# Shaping a minibinder against isoprenyl transferase

A tyrosine stands out at this site on isoprenyl transferase from Alphaproteobacteria. It sits on a target helix, where it offers both a ring to pack against and a partner for hydrogen bonds, and the first and second helices of an 87-residue minibinder meet around it.

Target sequence: MHLTPPKHIAIIMDGNGKWAKAKLLPKNLGHKKGAEAAEKIIKACRKMGVEYLTLYAFSSENWQRPEEEVKYLMDLLKDYLINNISKFIKEGIKVKFIGERTNLSTEIQELIDKAEKESINNTFTLIIALSYGGRDEIRQAALNFAHYIQQENKNIKEIAKEEFDQFLYTNDIPDPDLLIRTGGEYRISNFLLWQLSYSELYFTNKLWPDFGEKELDEAINDYNKRTRRYGR

Starting binder sequence: MSKSERLEKFRRKFFRDLIEVLRKMTRNPENSIFVLFMLFWLFNGDDLFEDLEEMFEYFAENGEDFDEDFRRLFRRMSRDYDRIMRS

Backbone model:
């Protein structure tokens, strides 16, 4: 049993490939084990009373998937939303996707909107970062904010600071209290650049497939020691 | 057609067929988390098919740990891969 959990934990899930390589196993088995670890962490966060969990997988900045493969992935995403999202809602989970949505069909966007509306009263939010880049998020928010100012004929001197936040993907989500990165790297990798400005940062050499409830407890306990030191 | 071109066609076919297996898996709620995170890794550009020969060898020895639909897929893909590599 830990004391008080952070309200919002964000995790960079790194190390699936390193895990498989260290065991002389194919990379896709590392991803299978990574999915199992994610399930354990989701359950642990819910049991502890964490309200928001954001999950991010580091990806290559230059990656481009062939158009044919994107189409197959969109079909899978659609089937997933139709067939599986109600399970999360019934279990008390609100699922939110953040990231670039330009390739999402109107139908997929409507399915996401429906799931968010149907789960609005759920107390645990799972945030999945799909094709997310923090620098691009800030750039788009600035452009959308500028258009908002023009369209509403706003007086710049009367704009509240918080009005910019509504243009971020995370506008209805509190900033993370704790960032965890597995896999042995000590950097943010373009994740939540605006939102992490006051977060406690926890870096571990544990690889994502090996990151379970014990490791989560250790990170939370470390977070609580820092918070008691600086903000009692 | 060159071996390199046949391997490229093989990878595209394997990706398509893997997605179809995952789509079928969405019909069973017990697969919900697994499919979500496979979708998640694939959207982020991860190449799940790195080291194909090692993957097929691992599957041949440990295939019973996998869902029946994956077993059928991997057996078929392994045969197609061996045919390409023999030629």
């Amino acid at each position: 049993m830990h004391l008080t959990p952070p309200k919002h934990i964000a995790i960079i899930m790194d190390g699936n490939g390193k895990w498989a390589k260290a065991k002389l196993l194919p990379k896709n088995l590392g991803h299978k084990k990574g999915a199992e670890a994610a399930e354990k962490i989701i359950k642990a966060c819910r049991k502890m009373g964490v309200e928001y969990l954001t999950l991010y997988a580091f990806s290559s900045e230059n990656w481009q998937r062939p158009e044919e493969e994107v189409k197959y992935l969109m079909d899978l995403l659609k089937d997933y939303l139709i067939n599986n999202i109600s399970k999360f809602i019934k279990e008390g989970i609100k699922v939110k996707f953040i990231g670039e949505r330009t390739n999402l069909s109107t139908e997929i966007q409507e399915l996401i909107d429906k799931a968010e509306k149907e789960s609005i009263n759920n107390t645990f939010t799972l945030i999945i970062a799909l094709s997310y880049g923090g620098r691009d998020e800030i750039r788009q928010a600035a452009l959308n904010f500028a258009h908002y100012i023009q369209q509403e004929n706003k007086n710049i001197k009367e704009i509240a600071k918080e009005e910019f936040d509504q243009f971020l993907y995370t506008n209805d989500i509190p900033d993370p209290d704790l960032l965890i990165r597995t896999g042995g790297e000590y950097r943010i990798s373009n994740f939540l650049l605006w939102q992490l400005s006051y977060s406690e940062l926890y870096f571990t050499n544990k690889l994502w497939p090996d990151f379970g409830e014990k490791e989560l407890d250790e990170a939370i306990n470390d977070y609580n020691k820092r918070t008691r030191r600086y903000g009692r | 057609m060159s071996k390199s071109e046949r391997l490229e066609k093989f990878r595209r076919k394997f990706f398509r067929d893997l997605i179809e297996v995952l789509r079928k898996m969405t019909r069973n709620p017990e697969n919900s988390i697994f499919v979500l995170f496979m979708l998640f890794w694939l959207f982020n550009g991860d190449d799940l098919f790195e080291d194909l020969e090692e993957m097929f060898e691992y599957f041949a020895e440990n295939g019973e740990d996998f869902d029946e639909d994956f077993r059928r897929l991997f057996r078929r893909m392994s045969r197609d891969y061996d045919r390409i590599m023999r030629s």

Every structure and binding effect described here is computed, not measured.

## 1. S32V/W41Y

Is S32V/W41Y predicted to be a stronger binder than the starting design? No, weaker. Both swaps lie in the binder's second helix. Val32 gains contact with target Lys87 and Phe88 but lacks the serine hydroxyl that bonds to target Tyr80. Binder Trp41 touches target His31 and Ala57, whereas the smaller tyrosine keeps only His31. Either loss could explain the result, and the starting design stays.

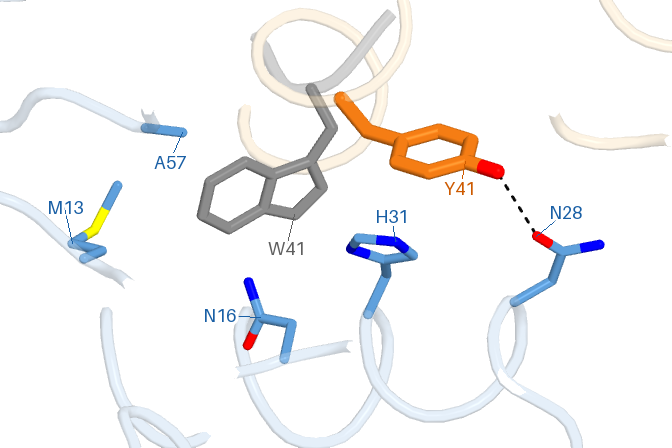
W41Y is shown with the old side chain in gray, the new one in orange, and target Met13, Asn16, Asn28, His31 and Ala57 in blue. These views use one predicted model apiece and draw its polar contacts as dashes; some don't hold up in repeat predictions, and the text doesn't count them.

## 2. F34L/L42V

Does F34L/L42V give the target a stronger predicted partner? No, a far weaker one. In the starting second helix, Phe34 rests against target Lys32, while Leu42 meets target Leu73 and makes a backbone hydrogen bond to Arg65. The mutant cannot be placed reliably, so its contacts are unknown. Both side chains shrink, and valine suits helices less well than leucine, which may contribute. Neither swap is kept.

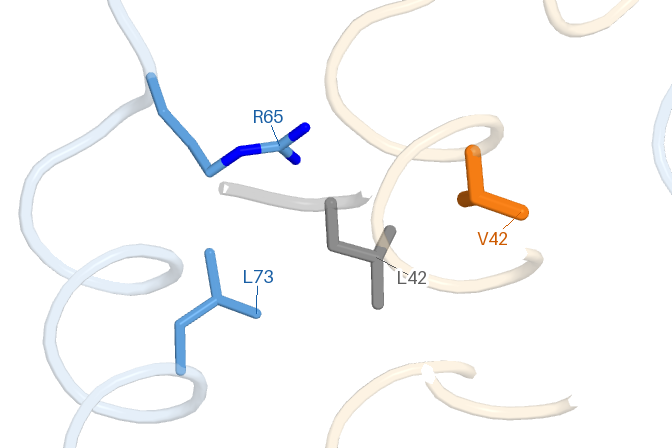
L42V is laid onto the earlier design's pose beside target Arg65 and Leu73.

## 3. L18Y/F40M

Does L18Y/F40M gain or lose computed affinity? It gains. In the binder's first helix, Leu18 has no steady target contact, and tyrosine just grazes target Asn28. In the second helix, Phe40 lies against target Met13, Tyr56, Ala57, Ile128, Ala129 and Leu130, all on strands. Methionine settles on a smaller patch of Leu55, Ala57 and Ile128. Binder Trp41 also reaches target Trp208, and binder Asp47 gains a backbone hydrogen bond to target Lys27.

Flexible methionine may let the helix seat better, although the credit cannot be divided between the swaps. Both carry forward in the best design so far.

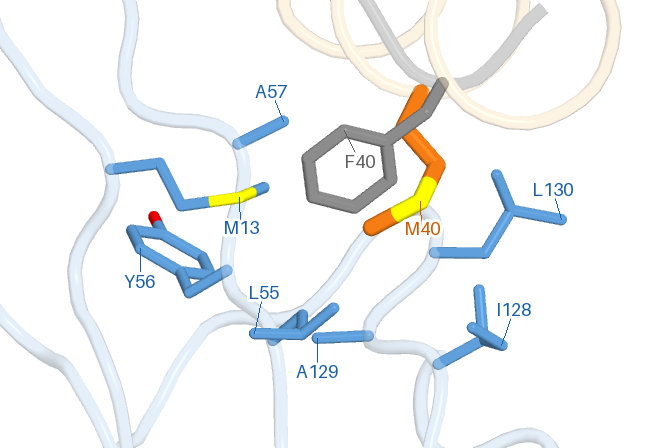
F40M is shown with target strand residues including Met13, Leu55, Ala57 and Ile128.

## 4. F15I/R27Q

Is F15I/R27Q expected to hold the target more tightly than the best design so far? Seemingly not; its grip stays similar. Phe15, in the binder's first helix, spreads across target Arg65, Glu69, Tyr72 and Leu73, while isoleucine keeps only Glu69. Binder position 27 brushes target Asn83 as either arginine or glutamine.

Binder Leu39 loses target Tyr80, but binder Ile19 picks up Leu73 and binder Tyr18 bonds to Asn28, which may compensate. The swaps are not adopted.

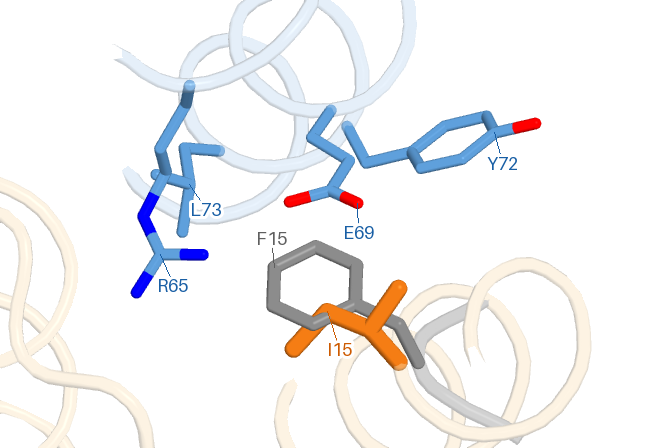
F15I is shown beside target Arg65, Glu69, Tyr72 and Leu73.

## 5. F15Y/V35Y

Is F15Y/V35Y modelled as a stronger binder than the best design so far? No, much weaker. Binder Tyr15 keeps the phenylalanine's partners except target Leu73. At position 35 in the second helix, valine and tyrosine both touch target Tyr80. Binder Thr26 loses target Asp79 and Asn83, and binder Met40 loses Leu55, despite new contacts for binder Trp41 and Asp47.

Since position 15 appears to tolerate isoleucine, crowding by Tyr35 is a plausible cause, but the added hydroxyl at 15 could also be costly. The pair is dropped.

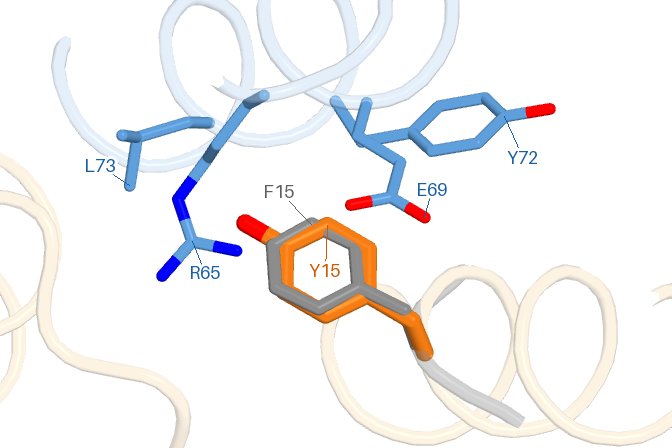
F15Y is shown with target Arg65, Glu69, Tyr72 and Leu73.

## 6. I33A/N44F

Would the target find a stronger predicted partner in I33A/N44F? No, a far weaker one. These positions lie toward opposite ends of the binder's second helix. Ile33 contacts target Glu39 and Phe88, and Asn44 bonds to the backbone of target Ala57. No dependable arrangement emerges for the mutant. Alanine removes nonpolar surface, and phenylalanine replaces a hydrogen-bonding amide with a bulky ring, so either could be responsible. Both are discarded.

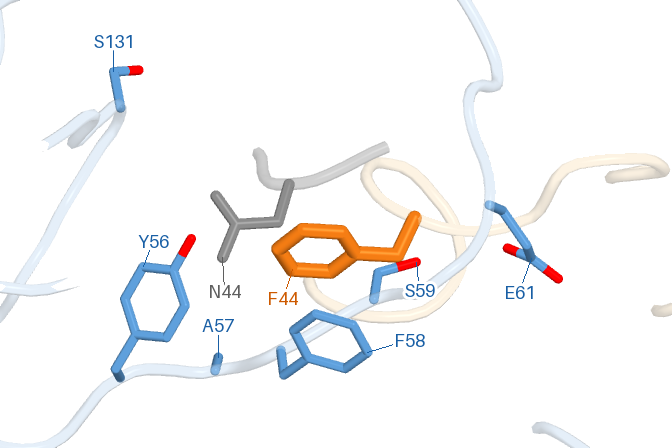
N44F is overlaid on the earlier pose near target Ala57, Phe58, Ser59 and Ser131.

## 7. R23W/E50K

Does predicted affinity rise or fall with R23W/E50K? It falls sharply. Arg23, in the binder's first helix, forms salt bridges with target Asp75 and Asp79, which neutral tryptophan cannot do. Binder loop residue Glu50 sits near the like-charged target Glu61, so lysine might look attractive, but the positive target Lys27 is also nearby.

The mutant has no trustworthy placement, leaving the loss of charge pairing as a reasonable inference. The best design so far stands.

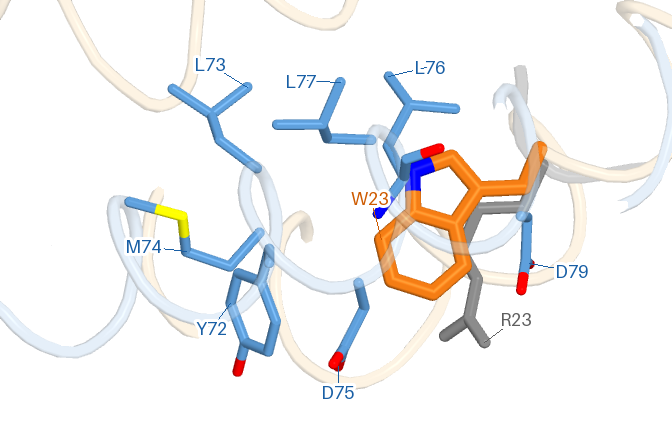
R23W is laid onto the earlier pose among target residues including Asp75, Leu76 and Asp79.

## 8. L36Y/M38L

Does L36Y/M38L have a tighter modelled hold on the target? Seemingly not; its grip loosens greatly. In the binder's second helix, Leu36 nestles among target Tyr80, Phe88 and Ile128, and Met38 leans on target His31. The mutant's position is too uncertain to read contacts from. Tyrosine may be too large and polar for the leucine's niche, or branched leucine may fit His31 less well than methionine does. Neither swap carries forward.

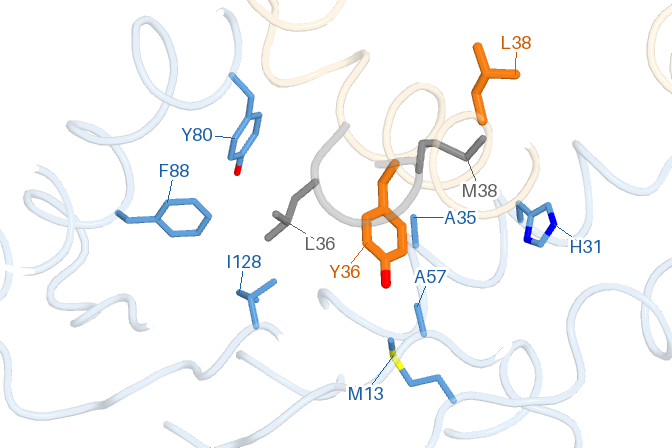
L36Y/M38L is superimposed on the earlier pose with target residues including His31, Tyr80, Phe88 and Ile128.

## 9. I33W/M55E

Is I33W/M55E computed to bind more strongly than the best design so far? Yes, more strongly. Binder Trp33 retains the isoleucine's contacts with target Glu39 and Phe88 and extends to Ile42, Ile93 and Leu126, apparently filling spare hydrophobic space. In the third helix, Glu55 stays against target Pro26, as methionine does, and adds hydrogen bonds to the backbone of Lys27 and Asn28. A carboxylate is well suited to accepting such bonds from backbone amides.

Binder Tyr18 also bonds to target Asn28, and binder Ser32 meets Phe88. Either swap or both may drive the gain, and this mutant becomes the best design so far.

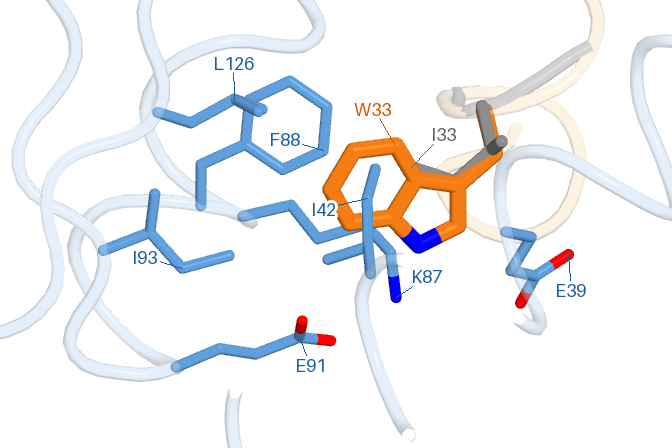
I33W is shown with target residues including Glu39, Ile42, Phe88, Ile93 and Leu126.

## 10. I19Q/D47R

Does I19Q/D47R offer the target a stronger partner in the prediction? No, a much weaker one. Ile19, in the binder's first helix, covers target Tyr72 and Leu76. Glutamine keeps Tyr72 but trades Leu76 for Leu73, bonding to its backbone. In the binder's loop, Arg47 still touches target Trp63, but the backbone hydrogen bond shifts from target Lys27 to Glu61.

Binder Arg23 also stops resting on target Asp75 and Leu76. Poorer coverage of Leu76 or the loop's charge reversal may outweigh a new salt bridge from binder Arg11 to target Glu69. The pair is set aside.

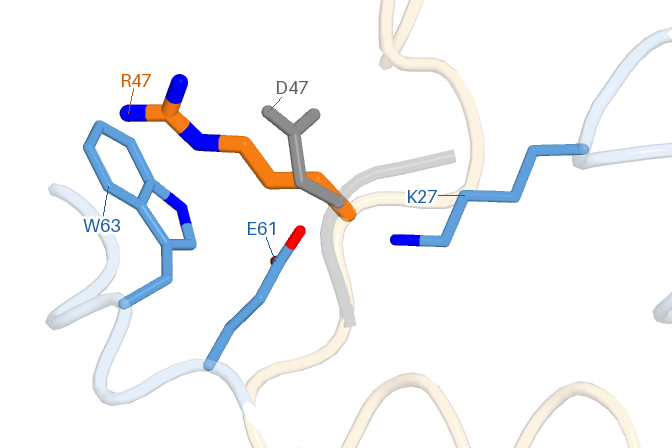
D47R is shown beside target Lys27, Glu61 and Trp63.

## 11. L22D/L48K

Is L22D/L48K expected to gain or lose affinity? It loses a great deal. Leu22 in the binder's first helix contacts target Leu76, and Leu48 in its loop contacts target His31. The mutant yields no convincing complex. Both swaps put charges where nonpolar side chains pack, and shielding a charge from water is costly, which is one likely explanation. Both leucines stay.

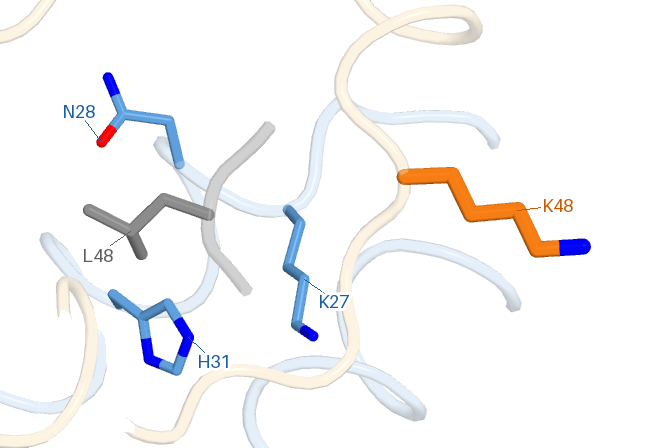
L48K is placed on the earlier pose near target Lys27, Asn28 and His31.

## 12. F43M/F66Y

Is F43M/F66Y predicted to grip the target more tightly? Seemingly not; its hold is similar. In the binder's second helix, Met43 preserves the phenylalanine's contacts with target Leu73, Met74 and Leu130, loses Leu77 and adds a backbone hydrogen bond to Ser131. Binder loop residue Phe66 has no steady partner, and tyrosine only skims target Pro26, Asn28 and Leu29.

Binder Leu39 loses target Tyr80 and binder Trp41 loses His31, yet methionine seems an adequate nonpolar substitute. Neither swap is taken up.

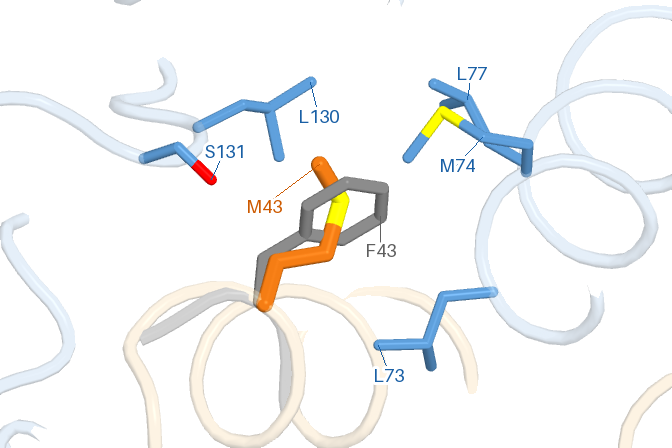
F43M is shown with target Leu73, Met74, Leu77, Leu130 and Ser131.

## 13. R16K/F66Y

Is R16K/F66Y a stronger predicted binder than the best design so far? No, about equivalent. Lysine at position 16 in the binder's first helix lies against target Tyr72 just as arginine does, preserving a long, positive side chain. Binder Tyr66 again makes only glancing contact with target Pro26, Asn28 and Leu29. The interface hardly changes, and the swaps are left behind.

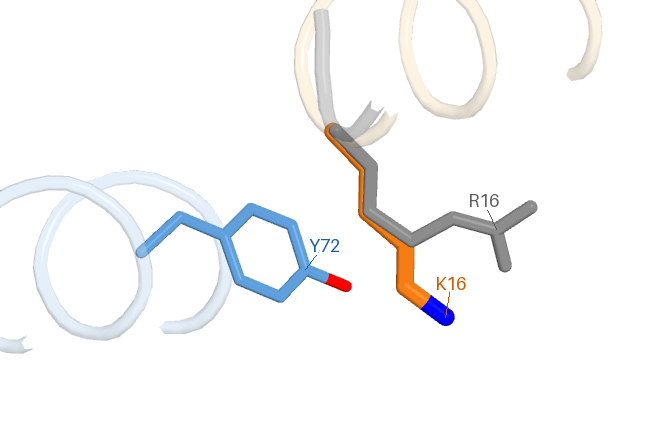
R16K is shown next to target Tyr72.

## 14. L22P/D47H

Does L22P/D47H give the target a stronger modelled partner? No, a far weaker one. Binder Pro22 still touches target Leu76, and binder His47 keeps the aspartate's contacts with target Lys27 and Trp63, so these contacts do not explain the drop. Elsewhere, alongside some gains, binder Tyr18 loses target Asn28 and binder Met38 loses His31.

Proline may distort the first helix, and removing the negative charge near Lys27 may also hurt, which would fit the D47R result. Both swaps are rejected.

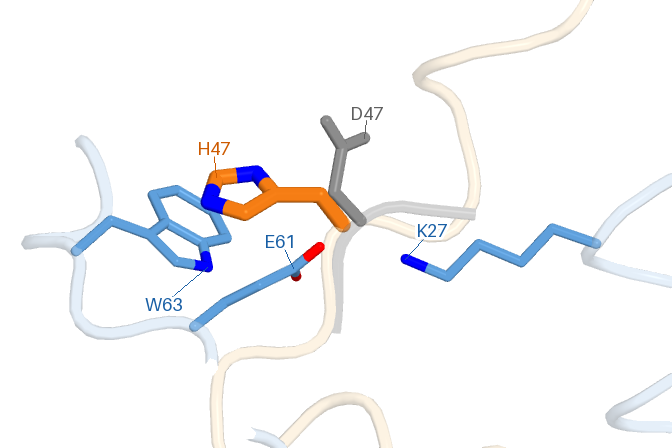
D47H is shown with target Lys27, Glu61 and Trp63.

## 15. Y18L/N44D

Does Y18L/N44D gain or lose predicted affinity? Neither; it is about unchanged. Restoring binder Leu18 removes the packing and hydrogen bond with target Asn28. At binder position 44, aspartate bonds to the backbone of target Ser59 in place of Ala57, so a small polar side chain still finds a partner. Other contacts shift both ways: binder Glu55 gains a bond to target Asn28, while binder Trp33 loses Ile93.

Tyr18 thus appears dispensable here, although Asp44 could mask its loss. The best design so far is retained.

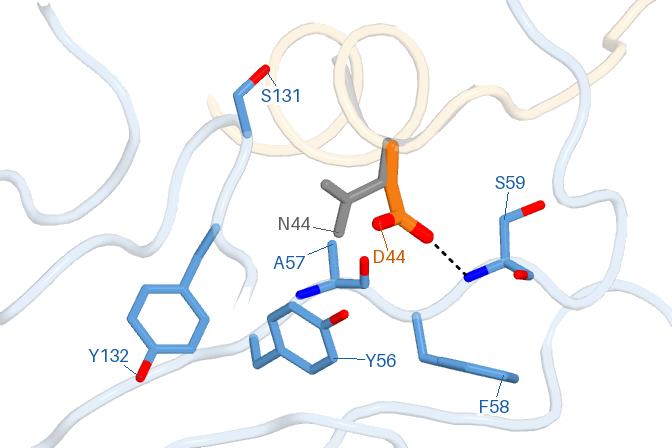
N44D is shown among target residues including Ala57, Phe58, Ser59 and Ser131.

## What the predictions favor

The best design overall is L18Y/I33W/F40M/M55E, built from mutants 3 and 9, and it is predicted to bind far better than the start.

Final binder sequence: MSKSERLEKFRRKFFRDYIEVLRKMTRNPENSWFVLFMLMWLFNGDDLFEDLEEEFEYFAENGEDFDEDFRRLFRRMSRDYDRIMRS

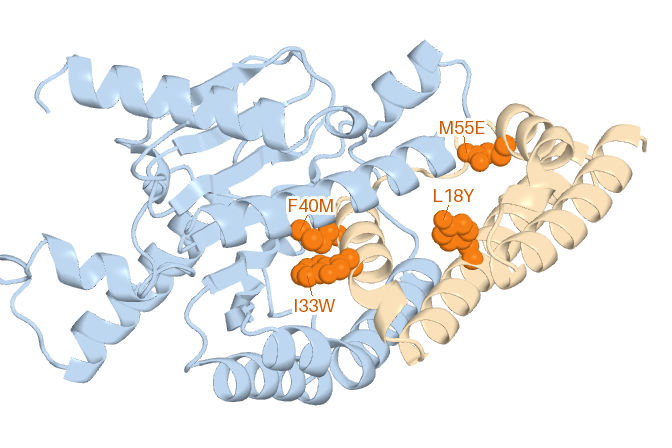
The whole final complex shows the target in pale blue, the binder in pale orange, and the L18Y/I33W/F40M/M55E side chains as orange spheres.

The predictions favor a largely hydrophobic second helix as the core of the interface. Binder Trp33 reaches toward target Ile42, Ile93 and Leu126, Phe37 and Trp41 both meet target Met13, and flexible Met40 lies on the target's strands. Binder Val35, Leu36 and Leu39 surround target Tyr80 with aliphatic side chains. Position 43 appears to accept phenylalanine or methionine, and position 44 asparagine or aspartate.

Around that core, the favored binder covers target Leu76 with nonpolar Ile19 and Leu22 and pairs Arg23 with target Asp75 and Asp79. It presents acidic Asp46, Asp47, Glu50 and Glu55 to the region around target Lys27. Binder positions 16, 18, 27 and 66 seem more forgiving, and 15 tolerates isoleucine.

The predictions argue against charge or proline at nonpolar contacts, removing the charges at binder positions 23 and 47, placing large rings at 35, 36 or 44, and shrinking 33, 34, 41 or 42. Each warning comes from paired swaps, so the blame at any single position remains an inference.